Side-chain replacements in a minibinder against ferrous iron transport protein A

The target is ferrous iron transport protein A from Clostridium: MNILPLNFFVEGESGIVEELKVDNTLFQRLSSMGLNKGAILKVVKNDLGPLIVALGGNRIAVERKIAHRIMLEPSSLSYE

The starting binder is: NNPNSDKYPTIIQYPKAYVGNKPHVKFKIQTDHPYPENLVGKDFIGTWEEFEKIARKLGVSDSMLKAIREALQ

Predicted starting complex, target first:
Amino acid sequence: MNILPLNFFVEGESGIVEELKVDNTLFQRLSSMGLNKGAILKVVKNDLGPLIVALGGNRIAVERKIAHRIMLEPSSLSYE
Amino acid sequence: NNPNSDKYPTIIQYPKAYVGNKPHVKFKIQTDHPYPENLVGKDFIGTWEEFEKIARKLGVSDSMLKAIREALQ
């Protein structure tokens, strides 16, 4: 399937979190924000700097080195 | 850039909308910064300038702050 790092998504595209390739500490931090397997993200900003995604009425800003470890399946579902 | 941001990656969660009818910012900062204040992992509500001052102390990079500021506008 076409599971891709969050970095590869352009503004306006959405994806479903499939896997987080991070250590346990970072995994828990991301999960506490709702960013875990099954979460639906929409890319708000990706201009080669930090990425901003929409999740559940909130925005999450992540640095690219973290975003590269968030694996998504592309989806037509979106929030707000 | 903030020198601490290169050492302690940060993740910032914030709401899409304003708090109430006014342009306030509400942020939650997740970081491994060695000098935690009571704001790490907790909601911060205040002006952008207040947020920026605290965020820099916690290692949030200039590029992250710029990206968030631009997205809020």

All structures and binding outcomes here are predictions from modeled complexes, not measurements.

The first trial is T31K+E70M. The backbone of binder T31 hydrogen-bonds to target R29, while binder E70, in the second helix, forms a salt bridge with target K45 near the like-charged D47. In predicted binding, this pair underperforms the parent sequence, meaning the best design so far, which stays unless a variant beats it. The variant has no reliable bound position. Losing the salt bridge may matter, but the two effects cannot be separated.

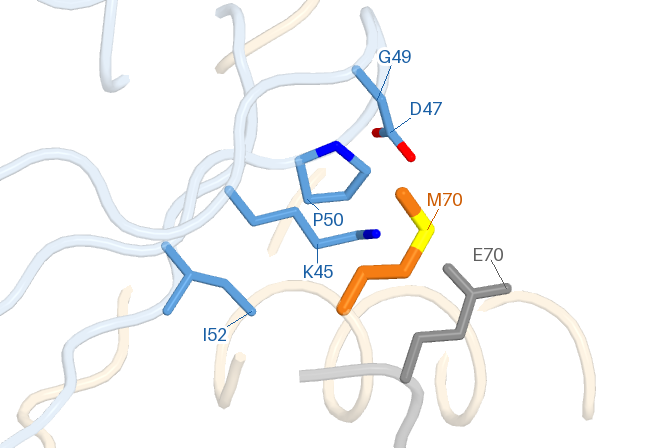
E70M laid onto the parent's pose, with the old side chain gray, the new one orange, and target residues including K45 and D47 blue. Dashes in these pictures mark polar contacts in a single prediction; some don't hold up in repeat predictions, and the text doesn't count them.

Next comes K16R+M64V. Binder K16 lies near the like charge of target R59, and M64, in the second helix, rests against target P50, A61, V62 and E63. As a result of K16R+M64V, predicted affinity decreases. The modeled complex is too uncertain to read. Arginine keeps the positive charge and valine has less reach than methionine, so either could contribute.

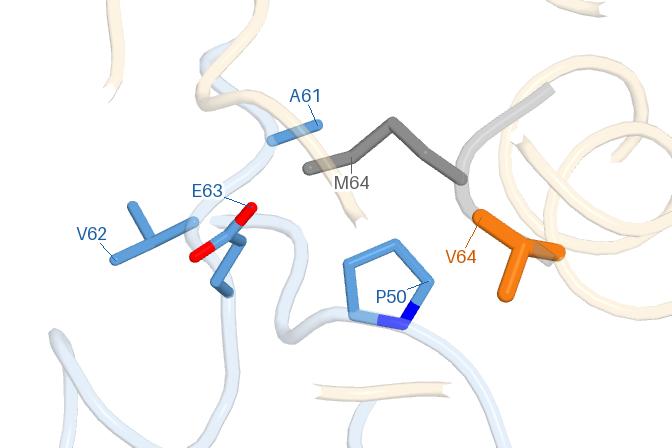
M64V with target P50, A61, V62 and E63.

P15R replaces a proline in the binder's first strand that only grazes target N58. Under P15R, the interface is expected to become much stronger. Arginine settles against N58, and binder K28 gains contact with target M33. Proline lacks a backbone NH and fits strands poorly, so its removal may help as much as the added packing. P15R enters the parent sequence.

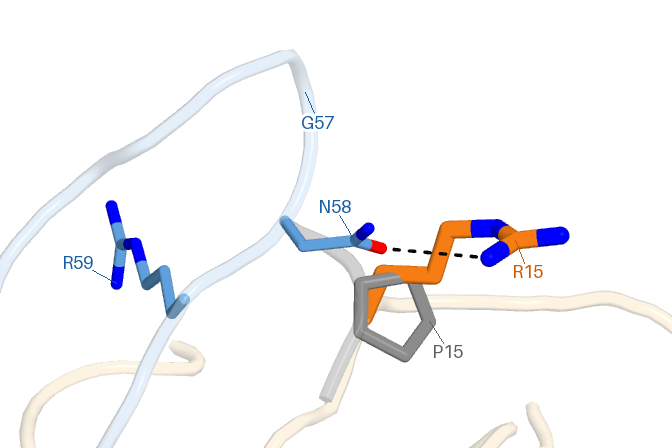
P15R with target G57, N58 and R59.

M64L+A71M alters the second helix, where M64 covers target P50 and A61 through E63, and the A71 backbone hydrogen-bonds to target R59. The binder with M64L+A71M is predicted to fall far short of the parent sequence. L64 keeps P50 and A61 but loses V62 and E63, M71 reaches target K45 and I52, and binder R15 leaves target N58. Poorer coverage at 64 or crowding at 71 could be responsible.

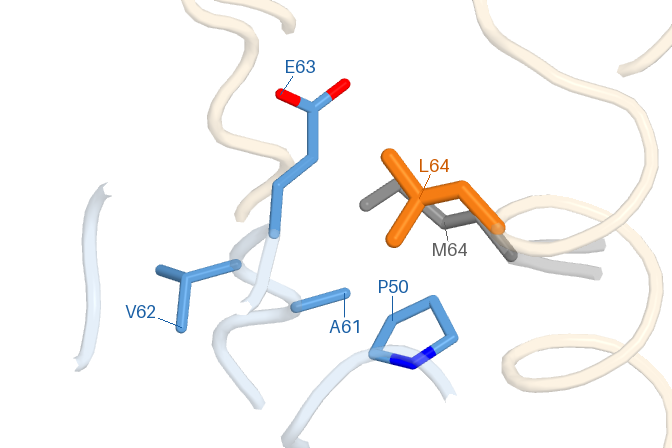
M64L with target P50, A61, V62 and E63.

I12W changes a first-strand residue whose backbone pairs with that of target A61. In this binder, I12W sharply reduces predicted binding. No dependable complex emerges; perhaps the bulky indole cannot fit while the two strands stay paired.

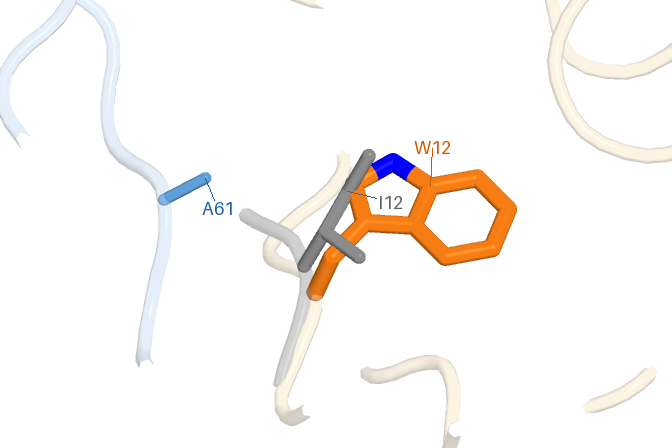
I12W with target A61.

L72A shortens a second-helix side chain that just brushes target R59. Carrying L72A, the binder is expected to bind about as before. Alanine also brushes R59, and although binder I11 loses contact with target V62, the leucine seems to contribute little. The parent sequence keeps L72.

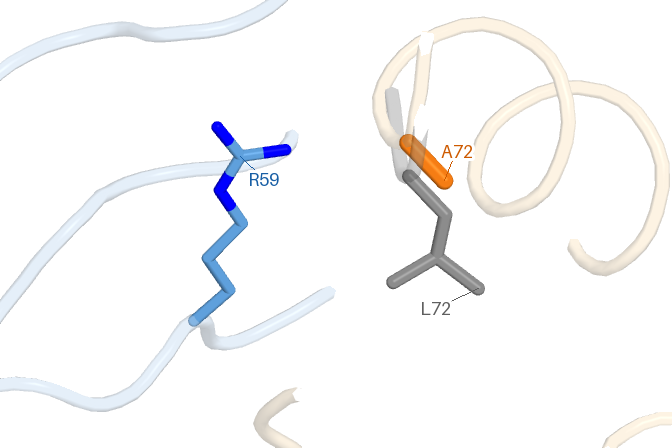
L72A with target R59.

Y14K concerns a first-strand tyrosine that lies against target I52 and R59 and pairs with the R59 backbone. Set against the parent sequence, Y14K ranks far lower in predicted binding. The variant cannot be placed with confidence. A likely reason is that lysine gives up the aromatic surface and brings a positive charge beside R59.

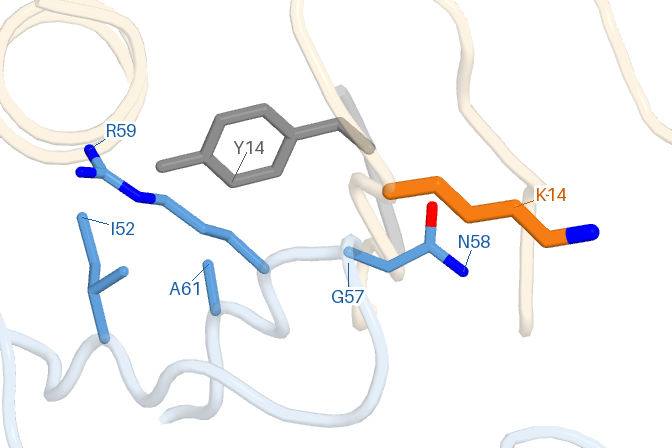
Y14K laid onto the parent's pose, with target I52, R59 and A61.

A67M enlarges a second-helix residue that touches target K45. With A67M, computed affinity decreases. Methionine touches target P50, L51 and I52 as well as K45, so the contacts do not explain the decline. Touching more of the target need not improve a design.

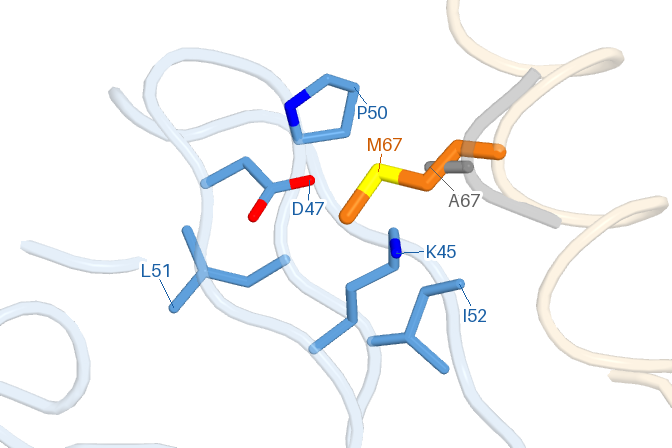
A67M with target K45, P50, L51 and I52.

A71D puts an acid where the binder's backbone hydrogen-bonds to target R59. Under A71D, the modeled interface becomes stronger. Aspartate lies against R59 and forms a salt bridge with it, so complementary charge probably explains the gain. A71D is carried forward.

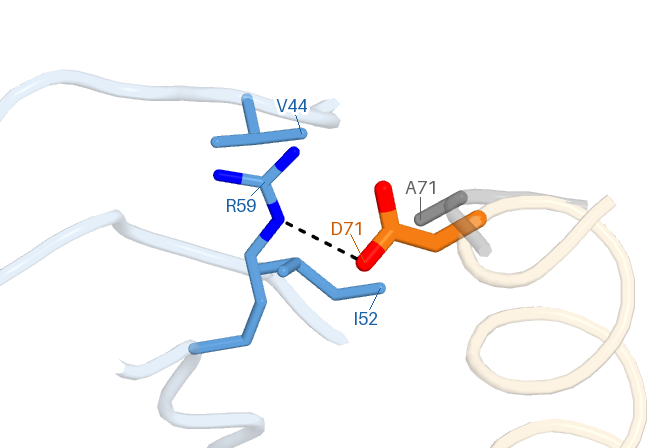
A71D with target V44, I52 and R59.

P9E changes a binder loop residue that contacts target L26 and I66. The binder with P9E is predicted to outbind the parent sequence. Glutamate keeps I66 and forms a salt bridge with target R69. Elsewhere, binder Q30 gains a hydrogen bond to target S32, while binder D32 loses its salt bridge to target R29. The new interactions apparently outweigh the losses, and P9E is kept.

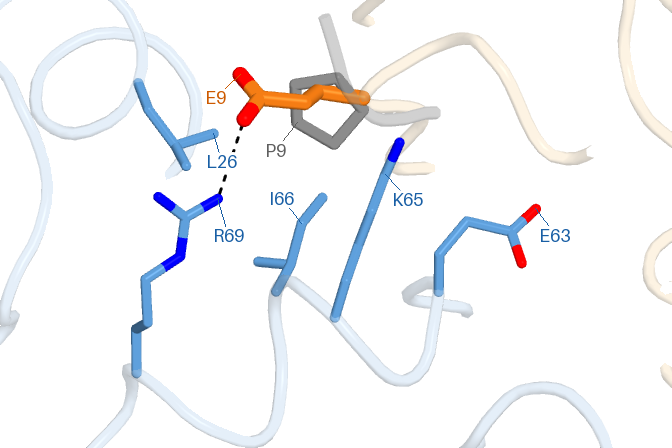
P9E with target L26, I66 and R69.

D71E lengthens the binder acid that now touches target I52 and pairs with R59. In this binder, D71E leaves predicted binding essentially unaltered. Glutamate preserves those contacts and adds target V44, suggesting that charge matters more here than exact length. D71 stays.

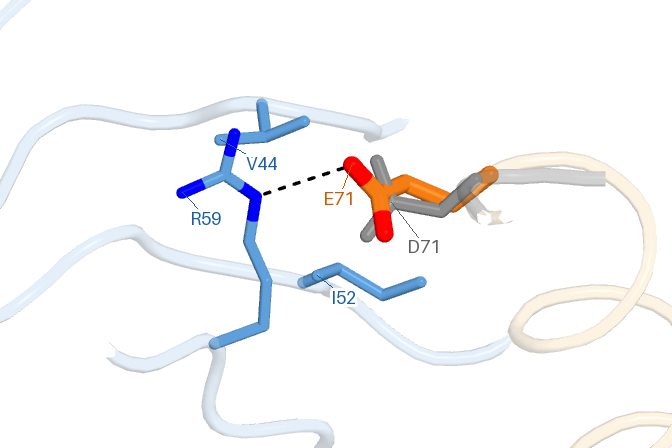
D71E with target V44, I52 and R59.

In Q13R+Y35D, first-strand Q13 starts out against target M33, N58 and I60, while Y35, in a binder loop, has no lasting target contact. Carrying both replacements, the binder is expected to bind more readily. R13 keeps that packing and hydrogen-bonds to the M33 backbone, as Q13 does in the starting design; D35 makes no steady contact. The regained bond is a plausible cause, but neither replacement is tested alone. Both join the parent sequence.

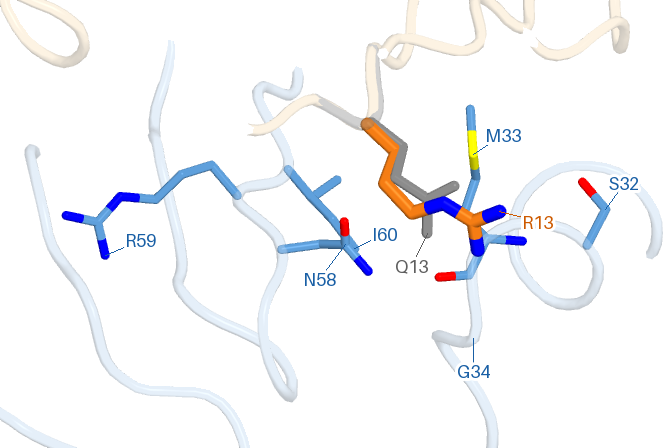
Q13R with target M33, N58 and I60.

T31S removes a methyl group from a second-strand residue whose backbone bonds to target R29. Compared with the parent sequence, T31S stands about level in predicted binding. Serine keeps the bond, as one might expect of a backbone interaction. T31 is retained.

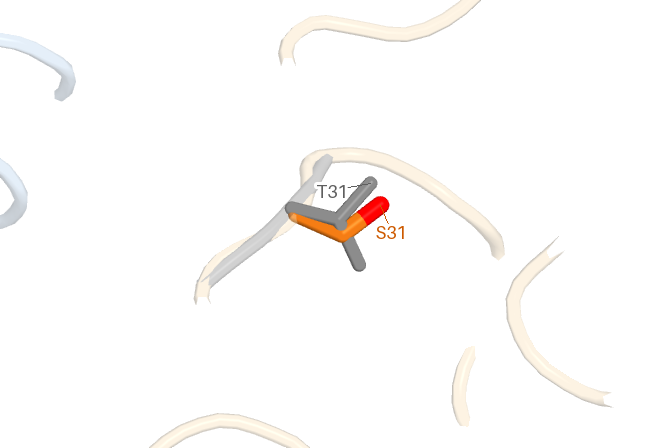
T31S, with no target residue near enough to draw.

T10F places a ring on a first-strand residue that pairs with the backbone of target E63. After T10F, predicted affinity holds. F10 still makes a backbone hydrogen bond to E63 and also leans on it, but a nonpolar ring probably gains little from an acidic neighbor. T10 remains.

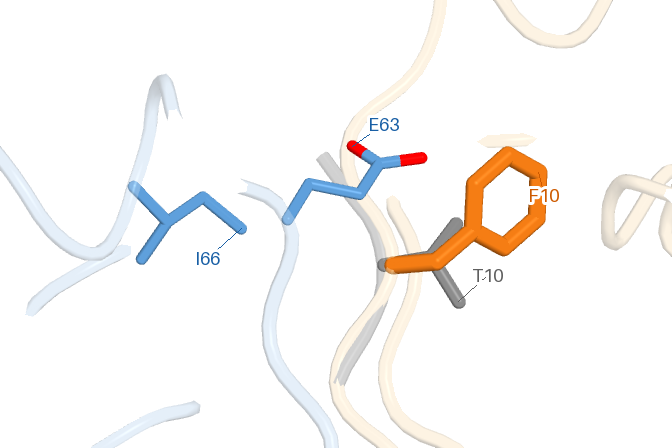
T10F with target E63 and I66.

Y14F removes the hydroxyl from the binder tyrosine that rests on target R59 and pairs with its backbone. Under Y14F, the modeled interface becomes neither clearly stronger nor weaker. Phenylalanine keeps both interactions and touches target I52, which suggests that the ring matters and the hydroxyl is dispensable. The parent sequence keeps Y14.

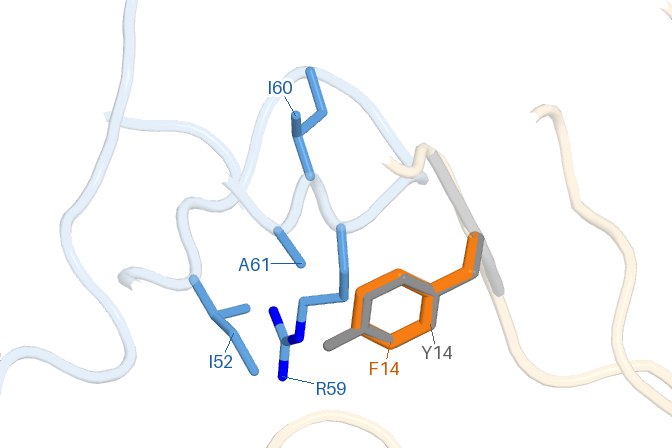
Y14F with target I52, R59, I60 and A61.

R13Y+Y14M changes adjacent binder residues: R13 bonds to the target M33 backbone and contacts M33, N58 and I60, while Y14 lies along R59. The binder with R13Y+Y14M is predicted to underperform the parent sequence by a wide margin. Y13 hydrogen-bonds to N58 but loses I60 and the M33 bond; M14 keeps the backbone pairing and touches target I52, R59 and A61. Binder R15 gains a bond to N58, but T10 unpairs from target E63 and K28 leaves target M33. Either replacement may disturb how the strand sits.

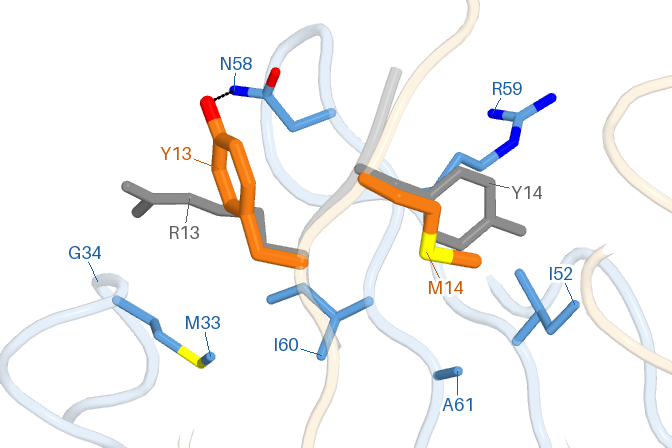
R13Y+Y14M with target M33, I52, N58, R59 and I60.

The best design overall carries P9E+Q13R+P15R+Y35D+A71D and is predicted to bind far better than the start. Its sequence is: NNPNSDKYETIIRYRKAYVGNKPHVKFKIQTDHPDPENLVGKDFIGTWEEFEKIARKLGVSDSMLKAIREDLQ

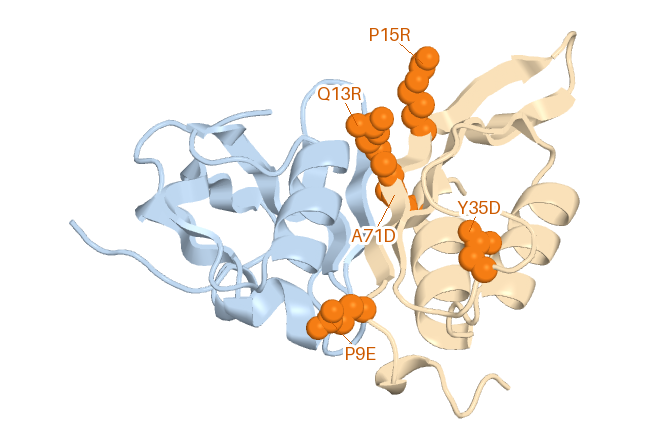
The final complex, with the target pale blue, the binder pale orange, and side chains that differ from the start as orange spheres.

For this target, the predictions favor a binder strand whose positions 10, 12 and 14 pair with the backbone of target E63, A61 and R59. Along it, they favor isoleucine over tryptophan at 12, an aromatic ring at 14, arginine over proline at 15, and probably arginine at 13. Nonpolar binder I11 covers target L30, M33 and I66, and M64 covers the patch around target P50 and A61, though neither is varied alone. Around this core, acids are preferred at binder 9 and 71, facing target R69 and R59.

The predictions argue against lysine at binder 14 and methionine at 67. Less certainly, since the evidence comes from paired replacements, they also discourage shortening binder M64 or giving up the salt bridge between binder E70 and target K45.